# Reading the interface between a nanobody and a bacterial DNA-binding protein

A tryptophan, the only one in its chain, marks a largely helical site on the target, a bacterial DNA-binding protein. The binder was a nanobody with three variable loops, CDR1 to CDR3, and each mutant was made from the best design so far, called the working design. All structures and outcomes were computed, and none was confirmed by experiment.

Target sequence: MNQEVLDNLQLAERWKLIGTQTAIAKRFQRLRALPKSNPRHLKAFKIGNQARYRLLDIMEYEDRNAQRSRRTIGSNQASR

Starting nanobody: QVQLQESGGGLVQPGGSLRLSCTASESISSLNSVGWYRQISGKERELVARIYIGSDITDYSDSVKGRFTITRDNTKNTVYLQMNSLKRGDTAVYYCNASLQIDGELEGIWGQGTQVTVSS

In silico complex, binder last:
Amino acid sequence: MNQEVLDNLQLAERWKLIGTQTAIAKRFQRLRALPKSNPRHLKAFKIGNQARYRLLDIMEYEDRNAQRSRRTIGSNQASR
Amino acid sequence: QVQLQESGGGLVQPGGSLRLSCTASESISSLNSVGWYRQISGKERELVARIYIGSDITDYSDSVKGRFTITRDNTKNTVYLQMNSLKRGDTAVYYCNASLQIDGELEGIWGQGTQVTVSS
Repeated sequence: MNQEVLDNLQLAERWKLIGTQTAIAKRFQRLRALPKSNPRHLKAFKIGNQARYRLLDIMEYEDRNAQRSRRTIGSNQASR
Repeated sequence: QVQLQESGGGLVQPGGSLRLSCTASESISSLNSVGWYRQISGKERELVARIYIGSDITDYSDSVKGRFTITRDNTKNTVYLQMNSLKRGDTAVYYCNASLQIDGELEGIWGQGTQVTVSS
């Protein structure tokens, strides 16, 4: 298996998602359909009609969304 | 639900070493990745190092490569940042960050930060 490219199942396993394969696939489809300016936009390419994900793009996605963090009063949030 | 607690910061002379610890309130094996960021006064938070749980892939900023090492100890639910050859420019608040799934969303959680001061 090419660790540089993931399919839907491999990505779901990486993210420890729980759910049916169909529900997970629909979730990924929704994320891919988000505008590219949205931090939740899931970058993919296709082989035929099947989505594939480059590992480096997935790592960038993970870092981008980890930095966004939940916004809670009392963390490092200033009163602005 | 997951909380992160940093420790190990302090005052050190240039050329010295410190080891930062980030301890999770739950098993780190359930996390996607854990990283260290720093905020130099007056600047935005920047990546220092990150380790991806499961694959053990690590990522370092260019400014710390060869001097800092990120490691993990699953038995202690802790990720370490070994900082060697410290420079005055490493002075910052260092924050631990974890990436994990919360309610089906990939989210980030931050610790409170620990101050590292490199001064003679």

Residues are numbered sequentially along each chain, without an antibody numbering scheme.

## CDR3 and CDR1

The first substitution, N97V, replaced an asparagine at the base of CDR3. The starting nanobody could not be placed reliably on the target, so Asn97 had no assignable contacts. The predicted verdict was an impaired binder. The mutant's position was also uncertain, leaving no contacts to explain the result, and Asn97 stayed.

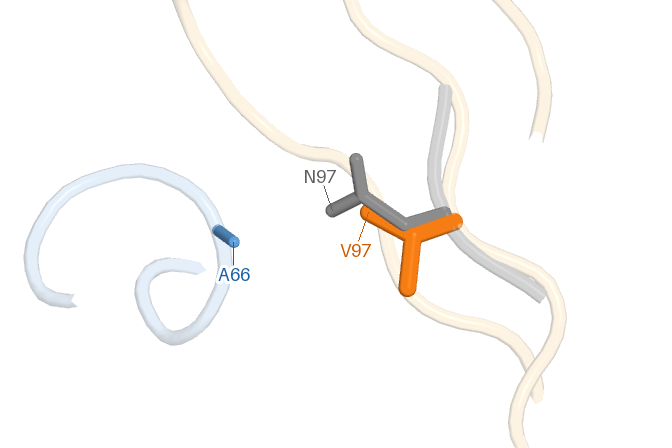
N97V near target Ala66, with the old binder laid onto the new pose, the old side chain in gray, the new one in orange and the target in blue. Throughout, dashed lines are the polar contacts of just the one model drawn; some don't hold up in repeat predictions, and the text doesn't count them.

S30E/I109Y put an acid in CDR1 and an aromatic ring in CDR3, again at positions without known partners. Predicted binding went down. No trustworthy arrangement emerged, the two effects could not be separated, and both substitutions were dropped.

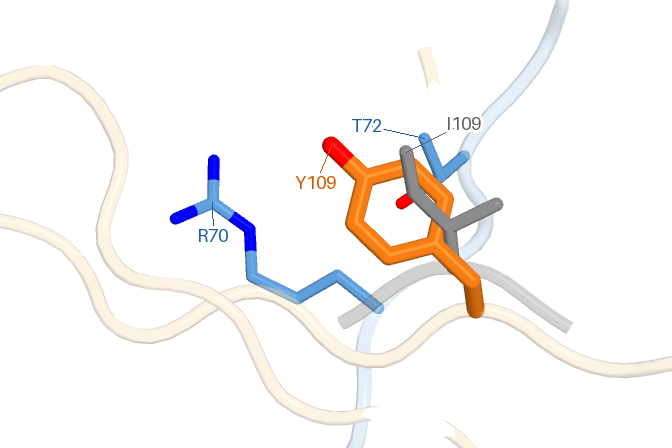
I109Y with target Arg70 and Thr72.

Q101M exchanged a polar CDR3 glutamine, its contacts likewise unknown, for a nonpolar side chain of similar length. In terms of predicted binding, this was an improvement over the starting design. The nanobody now took a definite position, with Met101 against target Trp15 and Leu17. Flexible methionine probably suited this hydrophobic patch better than an amide, which is costly to remove from water. Q101M entered the working design.

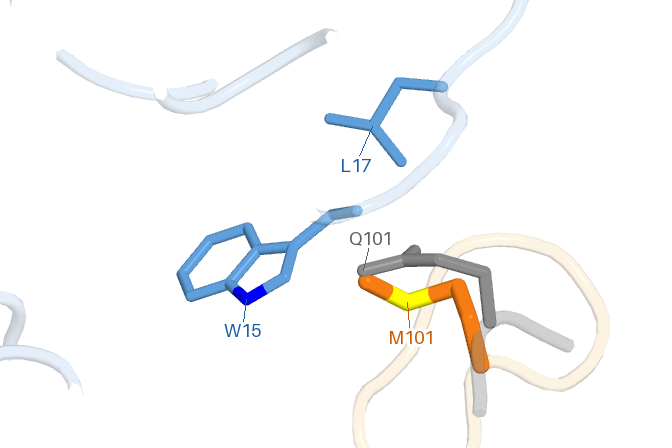
Q101M with target Trp15 and Leu17.

## The target surface from Met59 to Ser69

Y52R/N97D introduced two charges. In CDR2, Tyr52 had rested on target Met59 and hydrogen-bonded to Asp63, while binder Asn97 had lain against target Ala66 and bonded to its backbone. With this pair, the modelled association seemed to deteriorate sharply, and the binder lost its defined position. Arginine may have replaced the ring poorly, and aspartate cannot donate a hydrogen bond as asparagine does, but neither effect was isolated.

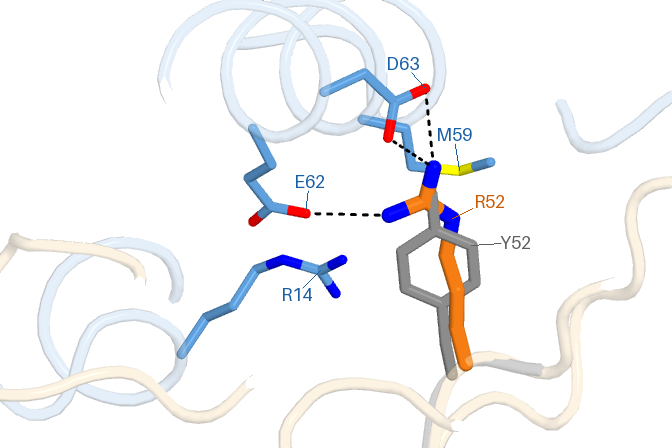
Y52R with target Arg14, Met59, Glu62 and Asp63.

Y52F/A98L removed the tyrosine hydroxyl that had reached target Asp63 and enlarged a CDR3 alanine that had only grazed target Ala66. This mutant's predicted binding fell far short of the working design's. No reliable complex remained, and a lost hydrogen bond, added bulk or both could have been responsible.

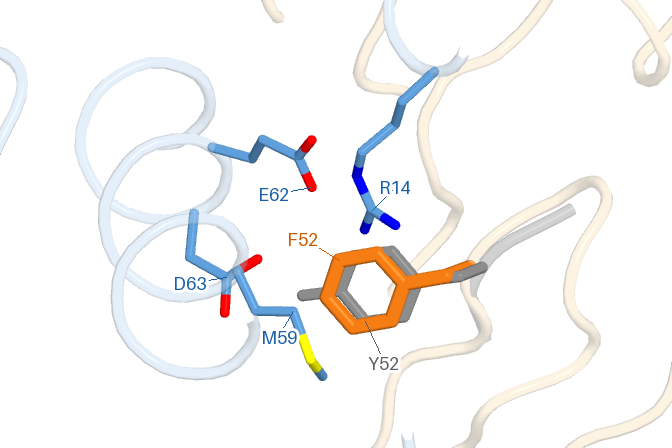
Y52F, with the mutant laid onto the earlier design's pose, beside target Arg14, Met59, Glu62 and Asp63.

A98L was then made alone, changing just the alanine beside target Ala66. The computed verdict was a severely impaired binder, again without a settled position. Leucine was therefore enough to do great harm even with Tyr52 intact. Since alanine had made so little contact, the larger side chain may have disturbed the base of CDR3 itself.

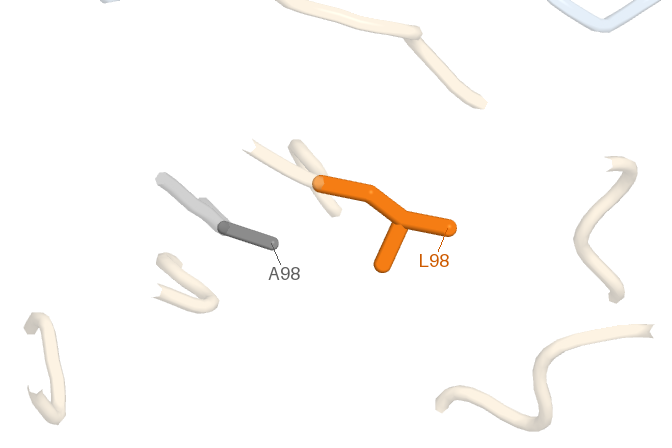
A98L, with no target residue close enough to be drawn.

Y52F/G108H combined removal of the hydroxyl facing target Asp63 with replacement of a CDR3 glycine whose backbone had bonded to target Ser69. Predicted binding dropped steeply, and the complex became uncertain. Glycine permits backbone shapes that other residues resist, so histidine may have distorted the loop, although its share of the loss was unknown. The working design still carried only Q101M.

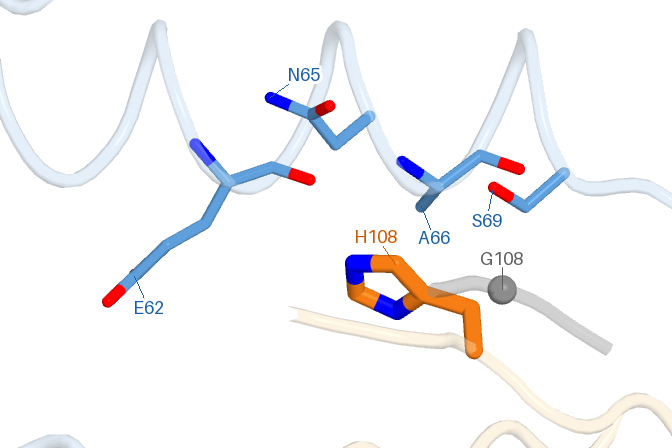
G108H with target Glu62, Asn65, Ala66 and Ser69.

## Around target Trp15 and Lys16

L106I altered a CDR3 leucine that had nestled against target Trp15, Tyr61 and Glu62, with its backbone bonded to target Arg40. For predicted binding, this was a step forward from the working design. Isoleucine kept all those contacts, and binder Trp110, in the framework, gained a hydrogen bond to the backbone of target Ser69. Branching closer to the main chain may have steadied this stretch of the loop. L106I was carried forward.

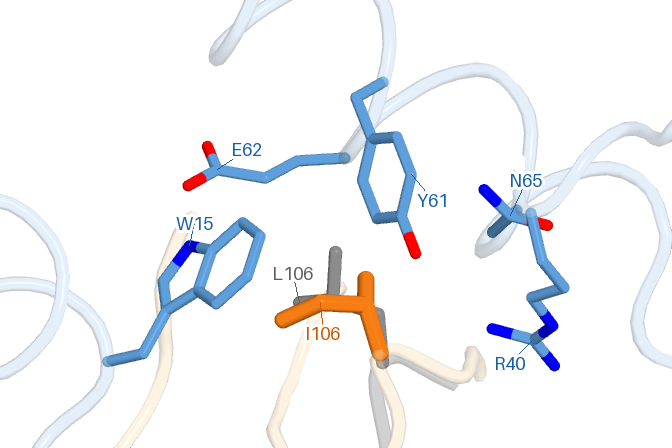
L106I with target Trp15, Arg40, Tyr61, Glu62 and Asn65.

S30D placed an acid where a CDR1 serine had brushed target Lys16. The modelled association seemed to hold at about the same level. Asp30 did form a salt bridge with that lysine, but exposed ion pairs often repay little more than the cost of displacing water, which may explain the result. Ser30 was retained.

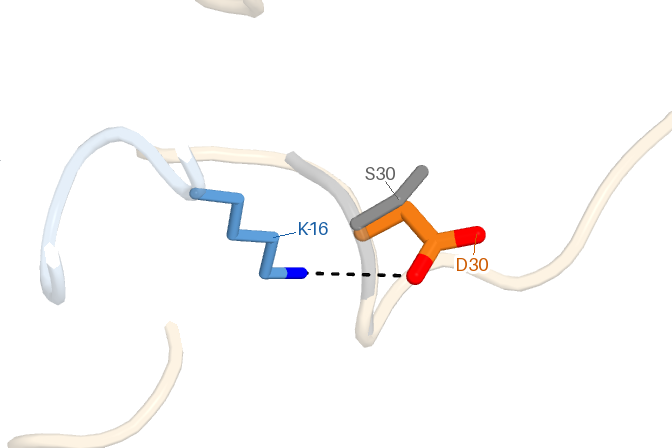
S30D with target Lys16.

## Facing target Glu62 and Asp63

Y52E replaced the CDR2 tyrosine, which by now lay against both target Met59 and Asp63 and still hydrogen-bonded to the latter. The mutant greatly underperformed the working design in predicted binding and could not be placed with confidence. The likely reasons were loss of the ring and repulsion between the new carboxylate and an acidic face of the helix.

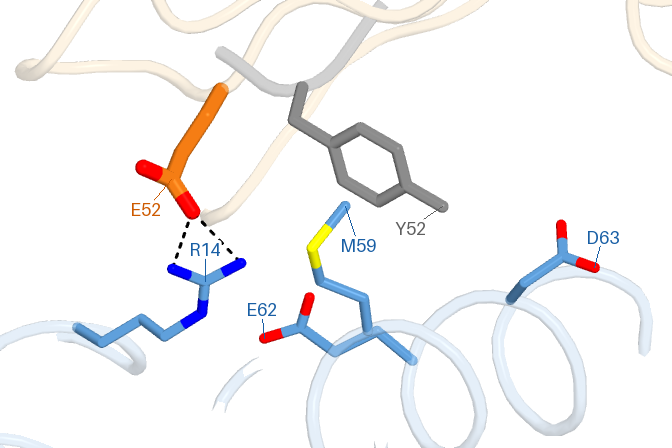
Y52E with target Arg14, Met59, Glu62 and Asp63.

R50S shortened a CDR2 arginine that had leaned on target Asp63 and formed a salt bridge with it. The predicted verdict was a greatly impaired binder. Serine made no consistent contact with the target, presumably because it lacked both reach and charge. Unlike the ion pair added at binder position 30, this one appeared central to the interface.

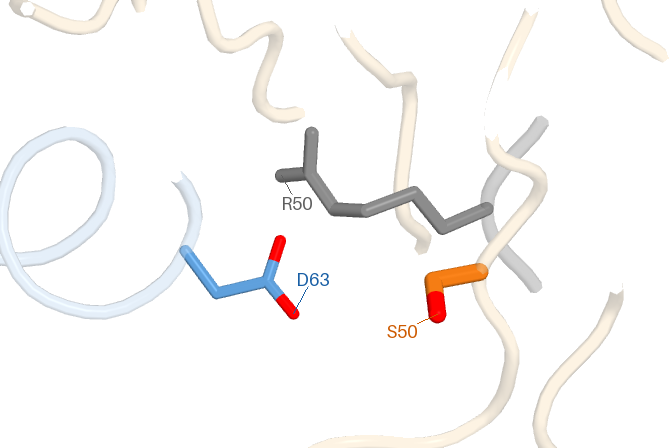
R50S with target Asp63.

A98E/S99Y enlarged two CDR3 neighbors: Ala98 had lightly touched target Ala66, and Ser99 had bonded to the backbone of target Glu62. Computed binding went far down, leaving no dependable arrangement. Crowding at the loop base was plausible and agreed with A98L, but neither substitution could be blamed individually.

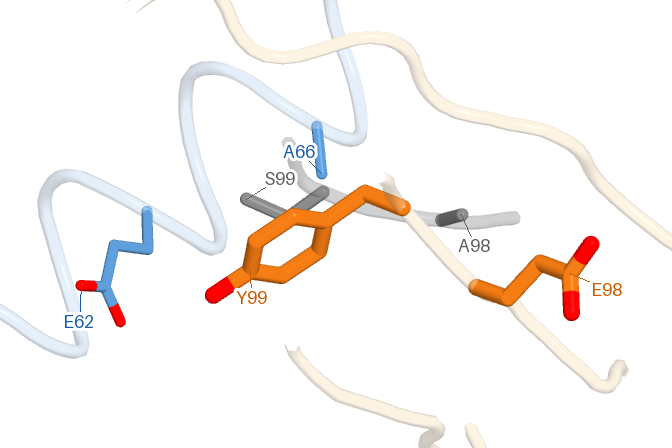
A98E/S99Y with target Glu62 and Ala66.

Y52F alone removed just the hydroxyl from the tyrosine contacting target Met59 and Asp63. In terms of predicted binding, it was a step backward from the working design. Phenylalanine stayed on Met59 but lost Asp63, and a new hydrogen bond from binder Tyr37 to that aspartate did not make up the difference. The loss was milder than with Y52E, suggesting that ring and hydroxyl each contributed. The working design remained Q101M/L106I.

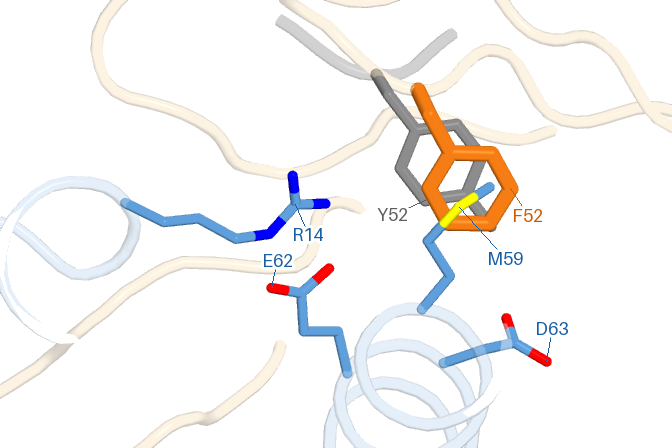
Y52F with target Arg14, Met59, Glu62 and Asp63.

## The arginines of the target's loops

E107Y replaced a CDR3 glutamate that had formed a salt bridge with target Arg40. With tyrosine there, the modelled association seemed to weaken greatly, and the binder no longer had a clear placement. A neutral ring could not reproduce the charge pairing, which had probably helped to locate CDR3.

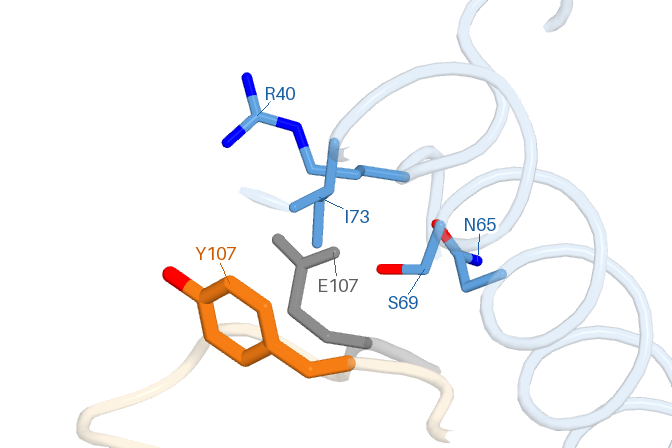
E107Y with target Arg40, Asn65, Ser69 and Ile73.

I102R changed a CDR3 isoleucine that had rested against target Arg71. This mutant's predicted binding trailed the working design's by a wide margin. Arg102 found no lasting partner, perhaps because the two arginines repelled each other. The effects also spread: binder Ile106 gained contact with target Asn65, but binder Asn32 and Tyr52 lost their packing against target Glu62 and Asp63, respectively, and binder Ser99 lost its hydrogen bond. Glu107 and Ile102 both stayed in the working design.

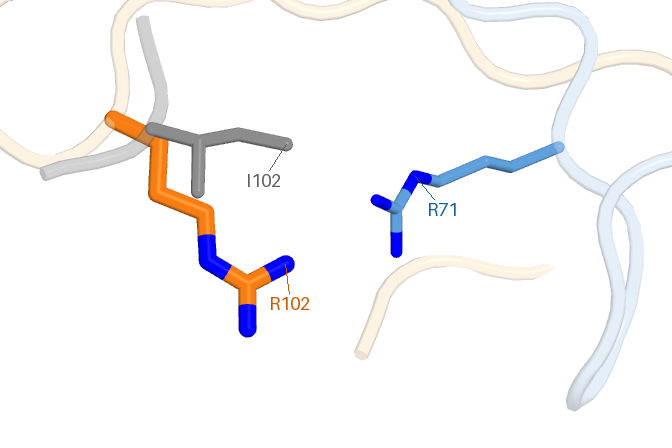
I102R with target Arg71.

## Small binder residues across the three loops

S55E/S99A changed two serines. Ser55 in CDR2 had lacked a regular partner, whereas Ser99 in CDR3 had bonded to the backbone of target Glu62. The predicted verdict was an improved binder. The new Glu55 formed a salt bridge with target Arg14 and lay against target Leu55 and Met59, while Ala99 only skimmed target Glu62 and Ala66. Hydrogen bonds also appeared from the binder's Ser30 backbone, Asn32 and Glu107 to target Lys16, Glu62 and Ser69, respectively. The glutamate may have extended the interface, and the alanine may have let the loops settle, but neither was tested alone. Both joined the working design.

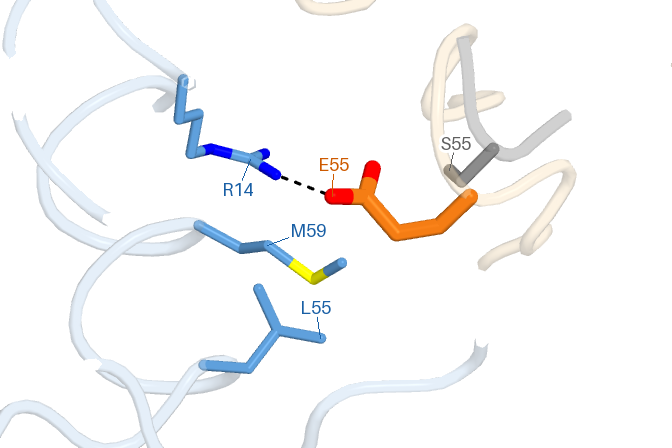
S55E with target Arg14, Leu55 and Met59.

S33N enlarged a CDR1 serine in marginal contact with target Asp63. Predicted binding went down. Asparagine merely brushed target Glu62 and Asp63, and binder Trp110 picked up contacts with target Thr72 and Ile73. However, the recently gained hydrogen bonds from binder Ser30 and Glu107 disappeared, as did the packing of binder Glu55 against target Leu55. The extra bulk may have shifted the whole nanobody, and the substitution was discarded.

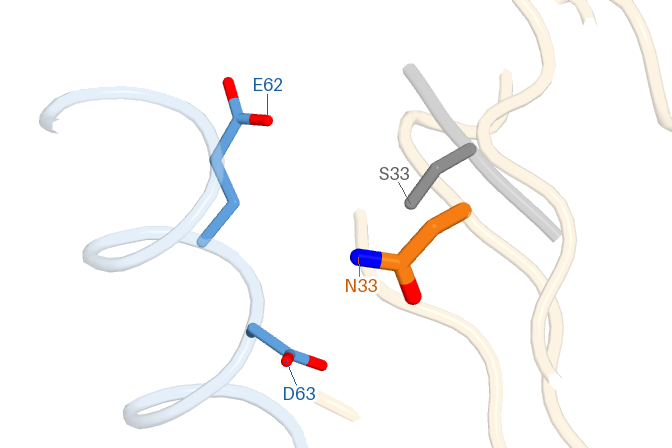
S33N with target Glu62 and Asp63.

G108A added a methyl group to the CDR3 glycine whose backbone had bonded to target Ser69. For predicted binding, this was a large step backward, and no reliable complex was obtained. Alanine can make the same backbone hydrogen bonds, so the likelier problem was lack of room or a backbone shape requiring glycine. Either would also fit the earlier mutant containing G108H.

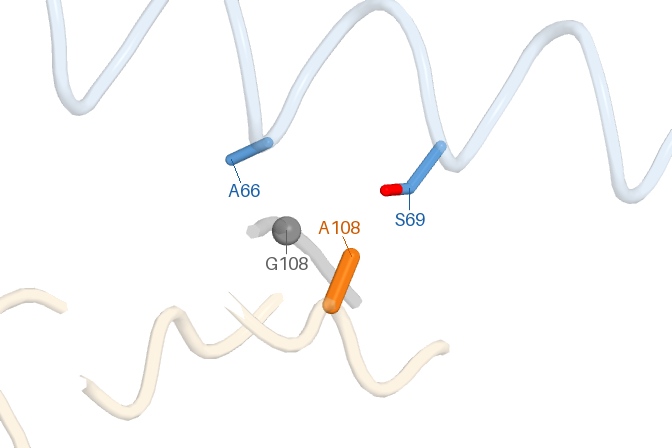
G108A with target Ala66 and Ser69.

## The whole interface

The best design overall was S55E/S99A/Q101M/L106I. Its predicted binding was far better than that of the starting nanobody, although confidence in the modelled interface was only moderate.

Final nanobody: QVQLQESGGGLVQPGGSLRLSCTASESISSLNSVGWYRQISGKERELVARIYIGEDITDYSDSVKGRFTITRDNTKNTVYLQMNSLKRGDTAVYYCNAALMIDGEIEGIWGQGTQVTVSS

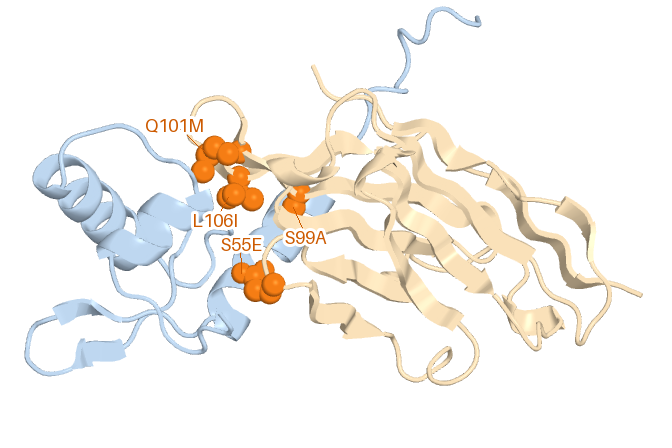
The final complex, with the target in pale blue, the binder in pale orange and the side chains that differ from the start as orange spheres.

The predictions favored a binder that covered target Trp15 and its neighbors with nonpolar side chains, specifically methionine at 101 and isoleucine at 106. Along the target's acidic helix, they favored arginine at binder position 50 to pair with Asp63, and tyrosine at 52, with a ring for Met59 and a hydroxyl for Asp63. Binder Asn97 supplied an amide for the backbone of target Ala66. The target's arginines were best met by Glu107 at Arg40, nonpolar Ile102 at Arg71 and Glu55 at Arg14, the last supported only in combination with Ala99.

The predictions also favored keeping the binder small at Ser33, Ala98, Gly108 and probably position 99, while an extra salt bridge from position 30 offered no clear benefit. The changes to avoid were added bulk at those small residues, removal of the partners of target Asp63 and Arg40, and new charges placed beside like charges on the target.